Designing a nanobody against a bacterial PepSY domain

How does a binder meet a surface where charges, exposed backbone and greasy side chains lie side by side? Covering nonpolar groups usually pays, but a polar group stripped of its water needs a new partner. This site on a bacterial PepSY domain-containing protein poses that problem.

The target sequence: MKHLLLIGALLLSFSSFAGPGGGHSHGHGHSHSKKSISKEKTSEIGRYHVERLIKAGKIDASWKSSTLDKSEKKKFGKKTEWVVTFDNEKGVKGKKLYIFLKLSGEFVAANFTGK

The starting nanobody: QVQLVESGGGSVQAGGSLRLSCAASGNTDDLFMMGWFRQAPGKEREGVAALIVYTGKTYYADSVKGRFTVSLDNAKNTVYLQMNSLKPEDTALYYCAAQQNINEDPSNDPDSYSYWGQGTQVTVSA

Predicted starting complex, target first:
């Protein structure tokens, strides 16, 4: 499963900046490819990350039963990212989890705000 | 969007105990991780303890394991640091920090956190 997420972005794409402020960090990735993966592929990648985050102890197991809400491209400053959204009626922190991916499919961040 | 206020610092003799509190306000429903850092004069800020708000998973620096306990009161949006068996080398300015993003950044790296308190002083006399 992880092999699908490393296409075109292995190791070089873990560079994210962290700093004071709200919202998630939008890392400056490498521009080796501008190809956007398909919307259908984003749901597969999003589900993989939901499972990965559960295993890492970062979100609770109830997210295993979450359902895909939508996948859409959104602009964050100069960059466009996929935002893959999952619904979970049993969510402790909230009912929606947002997975942010580069157009290549590489993971950027997750949060409960969508911002 | 998130404000953090520490309290509970003070002076204590070696072997004593203190409990620090960090009250979070603002958009606190979206917090992923909260942590405690400390900075002694002339040293870099270092991670002490951290807690994933969502699951309760905790992390500790080796130097404080068994002596310090981080915990959360979700109802009050307050994280605590119980410090027992204090040593002079625990003397530092203690900071509360928070992050909303779920990512792969280390819990002990100050750059992993977006929000910071002003700090509370802990002084441990020999």
């Amino acid at each position: 499963m992880k092999h699908l997420l490393l296409i075109g972005a292995l190791l070089l794409s873990f560079s994210s900046f962290a700093g004071p402020g709200g919202g998630h960090s939008h890392g400056h990735g490498h521009s080796h490819s501008k190809k956007s993966i398909s919307k259908e592929k984003t749901s597969e990648i999003g589900r993989y990350h939901v499972e990965r985050l559960i295993k890492a102890g970062k979100i609770d197991a109830s997210w295993k039963s979450s359902t895909l809400d939508k996948s859409e491209k959104k602009k964050f400053g100069k960059k466009t990212e996929w935002v893959v959204t999952f619904d979970n009626e049993k969510g402790v922190k909230g009912k929606k989890l947002y997975i942010f991916l580069k157009l290549s499919g590489e993971f950027v961040a997750a949060n409960f705000t969508g911002k | 969007q998130v404000q953090l206020v520490e309290s509970g610092g003070g002076s204590v003799q070696a072997g004593g105990s203190l409990r620090l509190s960090c009250a979070a306000s603002g958009n606190t429903d979206d917090l992923f991780m909260m942590g405690w850092f400390r900075q002694a004069p002339g040293k870099e800020r270092e991670g002490v303890a951290a807690l994933i708000v969502y699951t309760g998973k905790t992390y500790y620096a080796d130097s404080v394991k068994g002596r310090f306990t981080v915990s959360l009161d979700n109802a009050k949006n307050t994280v605590y640091l119980q410090m027992n068996s204090l040593k002079p080398e625990d003397t530092a300015l203690y900071y509360c920090a928070a992050q909303q993003n779920i990512n792969e950044d280390p819990s002990n790296d100050p750059d992993s956190y977006s929000y910071w308190g002003q700090g509370t002083q802990v002084t441990v006399s020999a």

All structures and binding effects here are computed, and nothing has been measured. Residues are numbered sequentially along each chain, not by an antibody scheme. Each design is compared with the parent sequence, meaning the best so far.

1. Q: What does p.Ile52Asp do in the binder's CDR2 loop?
A: It is predicted to impair binding and is dropped. Isoleucine rests against target Lys58, whereas the aspartate design cannot be placed reliably. A negative charge might seem to suit lysine, but lysine also has a long hydrocarbon stem, which may prefer a nonpolar neighbor.

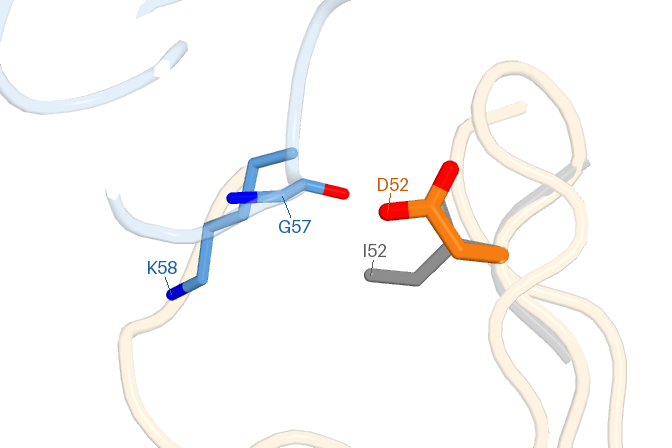
The change p.Ile52Asp is overlaid on the parent pose near target Gly57 and Lys58, with the old side chain gray, the new one orange and target residues blue. Each close-up shows one of several predicted models, with close polar atoms joined by dashes; a bond that most other predictions lack is treated as absent in the text.

2. Q: How does p.Phe32Asp + p.Gln100Thr fare, spanning CDR1 and CDR3?
A: The pair comes out level in the prediction and is not kept. Binder residue 32 trades contact with target Lys58 for a salt bridge to target Lys93, while residue 100 stays marginal. The pose shifts, costing binder Tyr54 and Ile102 some packing, so gains and losses may cancel.

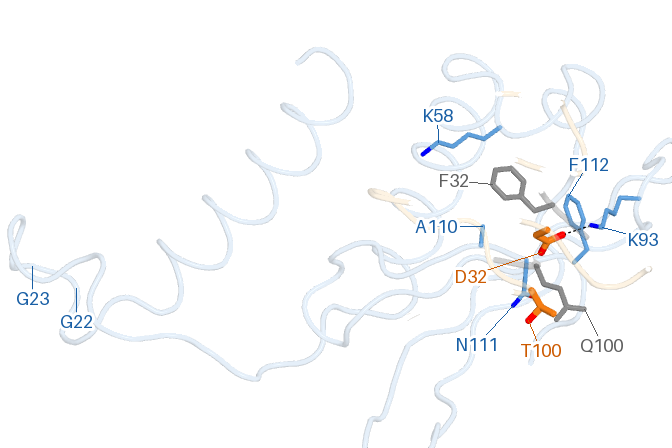
The pair p.Phe32Asp + p.Gln100Thr is shown with target Lys58, Lys93, Ala110 and Asn111.

3. Q: What about p.Leu31Gln in CDR1?
A: It is computed to be neutral, and leucine stays. Neither side chain makes a lasting contact with the target, which probably explains the indifference.

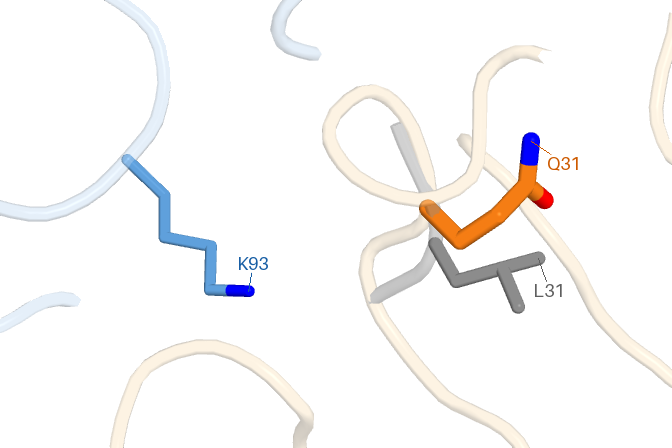
The change p.Leu31Gln is shown with target Lys93.

4. Q: What follows from p.Tyr54Gln in CDR2?
A: This design comes out far ahead in the prediction and becomes the parent sequence. Tyrosine lies against target Ile59, Asp60, Trp63, Val92 and Phe112, hydrogen bonding to Asp60 and Trp63. Glutamine gives up the packing against Trp63 and Val92, but keeps a hydrogen bond to Trp63 and bonds to the backbone of Asp60. Its slim, flexible amide both donates and accepts, and may satisfy these polar groups more comfortably than a rigid ring can.

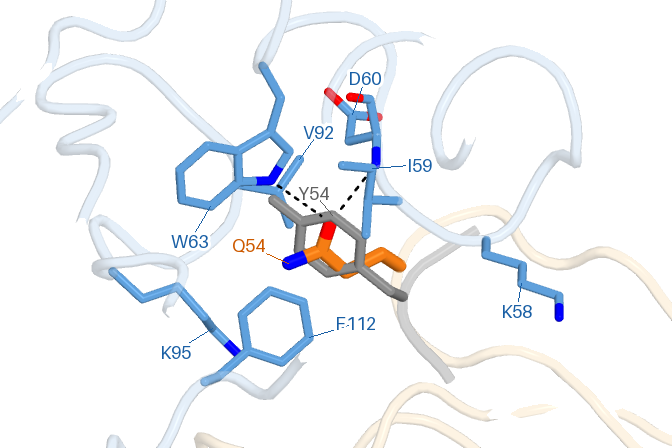
The change p.Tyr54Gln is shown among target Ile59, Asp60, Trp63, Val92 and Phe112.

5. Q: Where does p.Ile52Val + p.Gln100Glu lead?
A: The pair is computed to be favorable, and both changes carry forward. Valine keeps the contact with target Lys58 using one carbon fewer. Binder Gln100 leans on target Thr113 in the parent sequence, whereas glutamate only grazes it and nearby Ala110 and Asn111. Binder Gln54 also loses contact with target Ile59. These contacts do not explain the gain, and neither change can be credited alone.

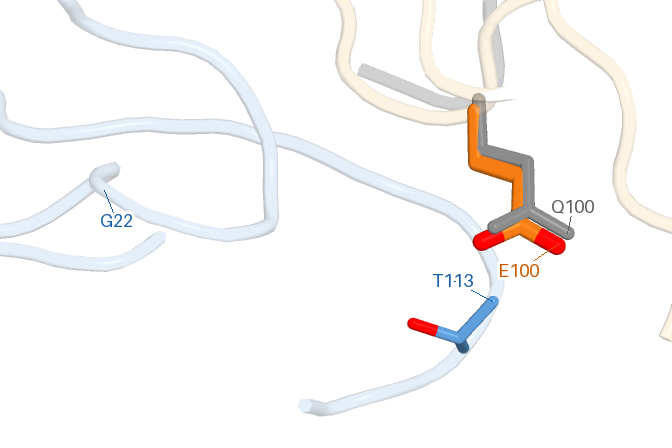
The change p.Gln100Glu is shown with target Gly22 and Thr113.

6. Q: What happens with p.Val52Ser?
A: The design falls far behind in the prediction, so valine stays. Serine hydrogen bonds to the backbone of target Gly57 instead of resting on Lys58. The pose shifts: binder Phe32 leaves target Lys58 for Ile59, Ala110 and Asn111, binder Gln54 loses its backbone partner, and binder Asp30 loses a salt bridge to target Lys95. As with aspartate, a polar group seems a poor substitute for hydrocarbon here.

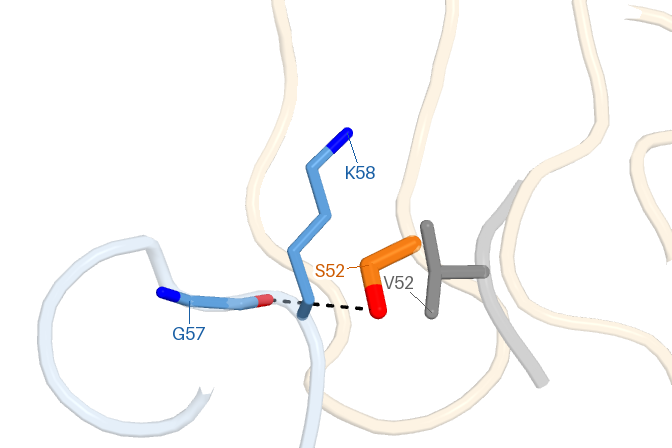
The change p.Val52Ser is shown beside target Gly57 and Lys58.

7. Q: How does the site respond to p.Phe32Trp?
A: The change is computed to be unfavorable and is set aside. Tryptophan still touches target Lys58, adds a hydrogen bond to its backbone and reaches target Phe112. Binder Glu104 gains bonds to Lys58 too. The added contacts leave the result unexplained, though the larger ring may be costly to accommodate.

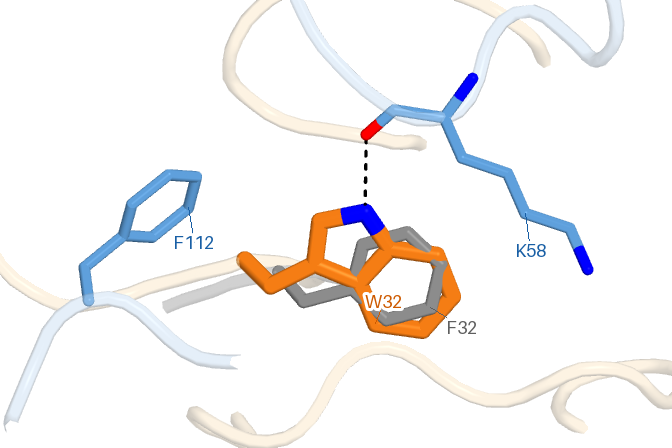
The change p.Phe32Trp is shown with target Lys58 and Phe112.

8. Q: What if p.Gln54Tyr restores the starting residue?
A: It is predicted to impair binding severely, and glutamine remains. In a shifted pose, tyrosine lies against target Val92, Lys95 and Phe112, without glutamine's hydrogen bonds to Asp60 and Trp63. This agrees with design 4. Since the starting tyrosine does form hydrogen bonds, glutamine's advantage probably involves fit as well as bonding.

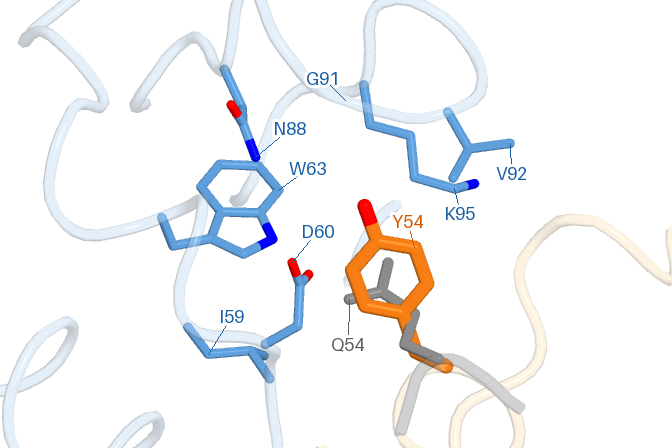
The change p.Gln54Tyr is shown with target Asp60, Trp63, Val92 and Lys95.

9. Q: What does p.Asn103Thr do in CDR3?
A: Predicted binding hardly moves, and the parent sequence stands. Both residues bond to target Lys58 through their own backbone, which needs no particular side chain. The pose shifts and binder Asp29 and Asp30 release target Lys95, at no evident net cost.

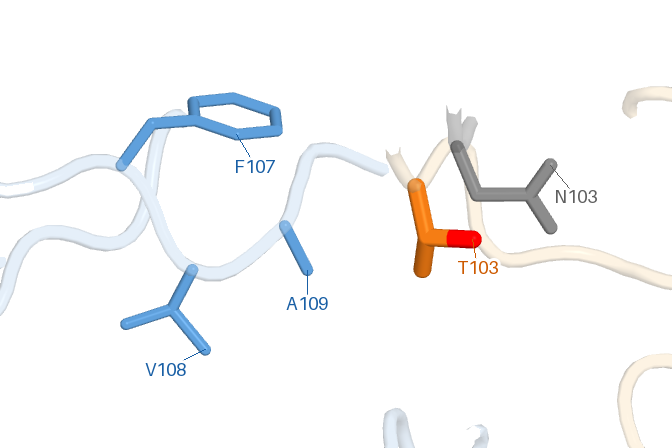
The change p.Asn103Thr is shown near target Phe107, Val108 and Ala109, with the old binder overlaid on the new pose.

10. Q: And p.Tyr59Glu in CDR2?
A: This design ties in the prediction and is not adopted. Tyrosine only brushes target Ala56, and glutamate finds no steady partner. Among the rearrangements elsewhere, binder Glu104 gains a salt bridge to target Lys58 while binder Asp30 loses its bridge to target Lys95, perhaps an even trade.

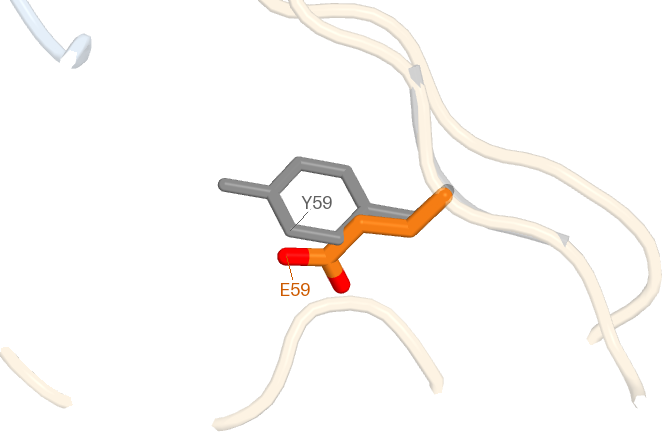
The change p.Tyr59Glu is shown with the old binder overlaid on the new pose and no target residue near enough to draw.

11. Q: What comes of p.Thr55Gln, also in CDR2?
A: It is computed to be strongly unfavorable, so threonine is retained. Glutamine still touches target Gly57 and Ile59 but lacks threonine's hydrogen bond to the Gly57 backbone. As the pose shifts, binder Gln54 lets go of target Asp60, and binder Asn103 loses its bond to target Lys58, which binder Tyr59 now engages. The short hydroxyl side chain may hold the loop in register where a longer amide cannot.

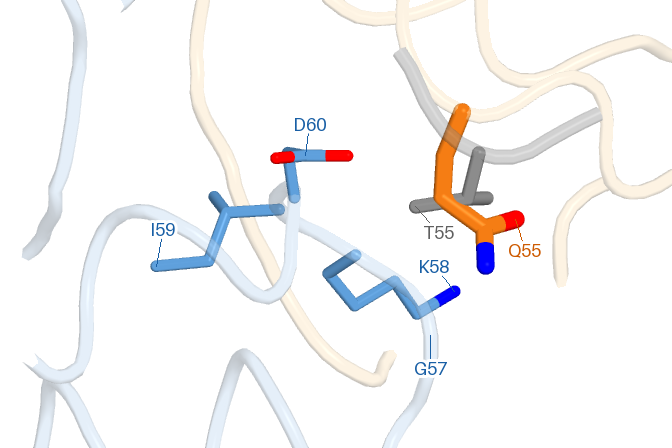
The change p.Thr55Gln is shown along target Gly57, Lys58, Ile59 and Asp60.

12. Q: How does p.Glu104Asp in CDR3 compare?
A: It is predicted to improve binding and joins the parent sequence. Glutamate forms a salt bridge with target Arg52, while aspartate pairs with both Arg52 and Lys58 and touches target Leu6. With one methylene fewer, the same charge seems better placed between the basic side chains, although binder Ile102 loses contact with target Asn111.

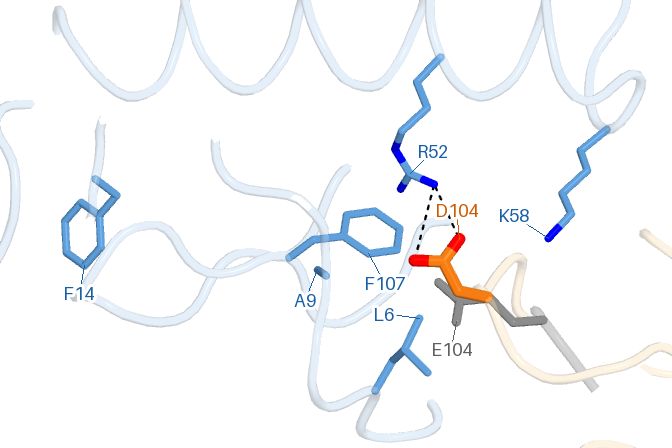
The change p.Glu104Asp is shown with target Leu6, Arg52 and Lys58.

13. Q: What is the effect of p.Asp30Glu in CDR1?
A: Computed binding is about the same, and aspartate stays. The longer acid keeps touching target Thr113 but loses Phe112 and the salt bridge to Lys95. That bridge may be worth little, as is common for ion pairs that compete with water.

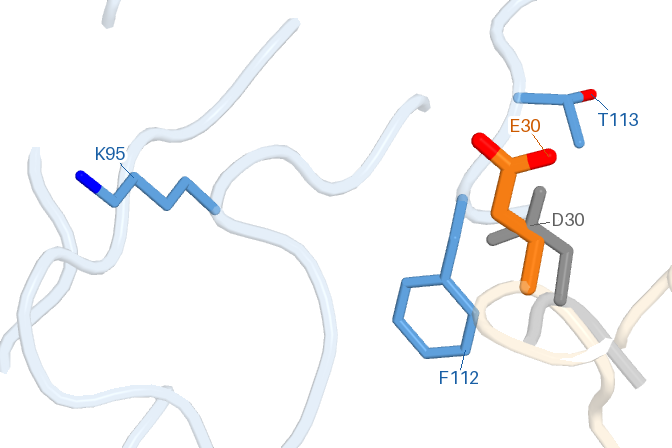
The change p.Asp30Glu is shown with target Lys95, Phe112 and Thr113.

14. Q: Where does p.Val52Ile + p.Asn103Tyr land?
A: It draws level in the prediction, and neither change is kept. Isoleucine meets target Lys58 as valine does. Tyrosine preserves the backbone hydrogen bond to that lysine and, in a shifted pose, adds contact with target Ala109, without net benefit to the pair.

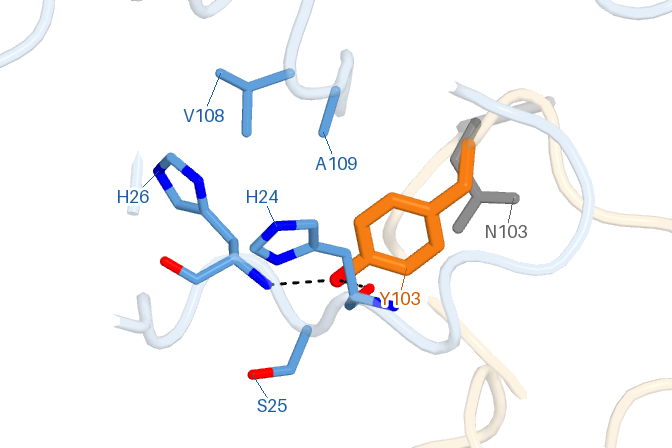
The change p.Asn103Tyr is shown near target His24, Val108 and Ala109, with the old binder overlaid on the new pose.

15. Q: What does the isomer swap p.Ile102Leu do in CDR3?
A: The design comes out behind in the prediction and is discarded. Leucine keeps the backbone pairing with target Ala110 and the contacts with target Leu53 and Lys58, but no longer nestles against Ala110 and Phe112. The pose shifts, binder Phe32 gains new neighbors, and binder Asn103 loses its bond to Lys58. Where the side chain branches appears to matter in this nonpolar patch.

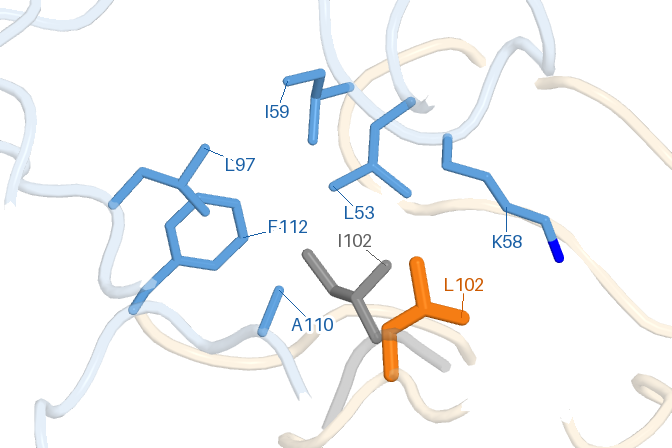
The change p.Ile102Leu is shown among target Leu53, Lys58, Ala110 and Phe112.

16. Q: How about p.Val52Ile + p.Val53Leu in CDR2?
A: The pair is computed to be neutral and is left behind. Binder residue 52 still rests on target Lys58, and binder residue 53 has no stable target contact in either form. Binder Asp30 parts from target Lys95 and Phe112, again without an apparent penalty.

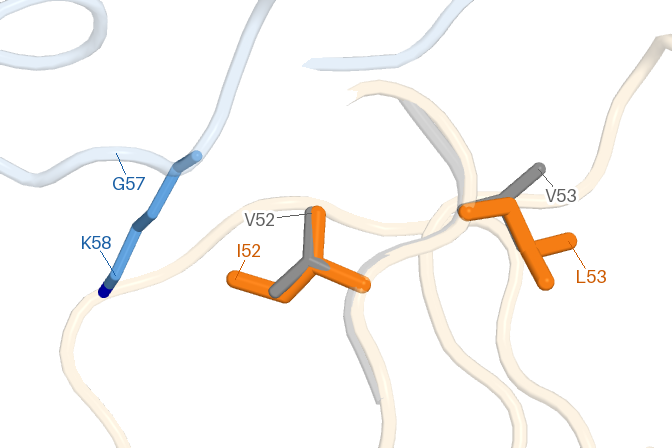
The pair p.Val52Ile + p.Val53Leu is shown near target Gly57 and Lys58, with the old binder overlaid on the new pose.

17. Q: What happens when p.Asp29Asn removes a charge from CDR1?
A: Predicted binding is essentially unchanged, so the parent sequence holds. Aspartate's backbone hydrogen bonds to target Lys95, whereas asparagine makes no persistent contact. This link to Lys95 also seems dispensable.

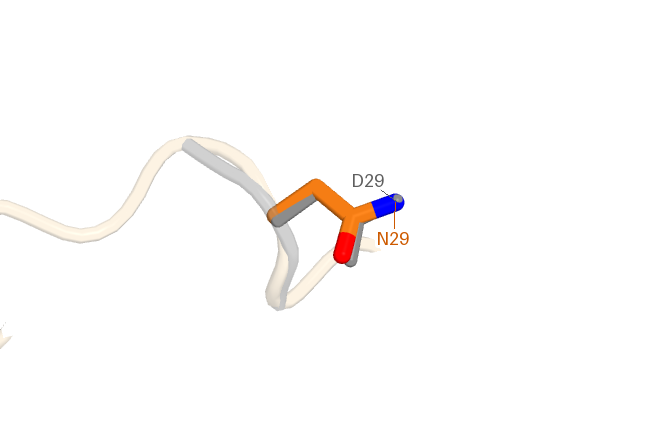
The change p.Asp29Asn is shown with the old binder overlaid on the new pose and no target residue close enough to draw.

The best overall is design 12, carrying p.Ile52Val + p.Tyr54Gln + p.Gln100Glu + p.Glu104Asp. It comes out far ahead of the start in the prediction, and its interface is modelled with confidence.

Its sequence: QVQLVESGGGSVQAGGSLRLSCAASGNTDDLFMMGWFRQAPGKEREGVAALVVQTGKTYYADSVKGRFTVSLDNAKNTVYLQMNSLKPEDTALYYCAAQENINDDPSNDPDSYSYWGQGTQVTVSA

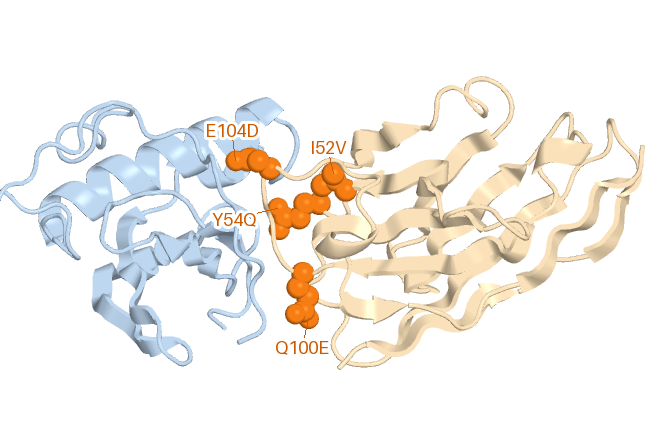
The whole final complex is shown with the target pale blue, the binder pale orange and the side chains that differ from the start as orange spheres.

So what does this target want? The predictions favor a binder whose CDR2 and CDR3 fit closely around the target loop from Gly57 to Asp60. In CDR2, that means glutamine at 54 for target Trp63 and the Asp60 backbone, threonine at 55 for the Gly57 backbone, and valine or isoleucine at 52 against Lys58. In CDR3, they favor isoleucine at 102 among target Leu53, Ala110 and Phe112, and a short acid at 104 that reaches both target Arg52 and Lys58.

On the binder, the predictions discourage small polar residues at 52, tyrosine at 54, glutamine at 55, tryptophan at 32 and leucine at 102. Binder positions 29, 30, 31, 59 and 103 tolerate the changes tried. Across these designs, the length and shape of a side chain appear to matter more to predicted binding than simply adding contacts.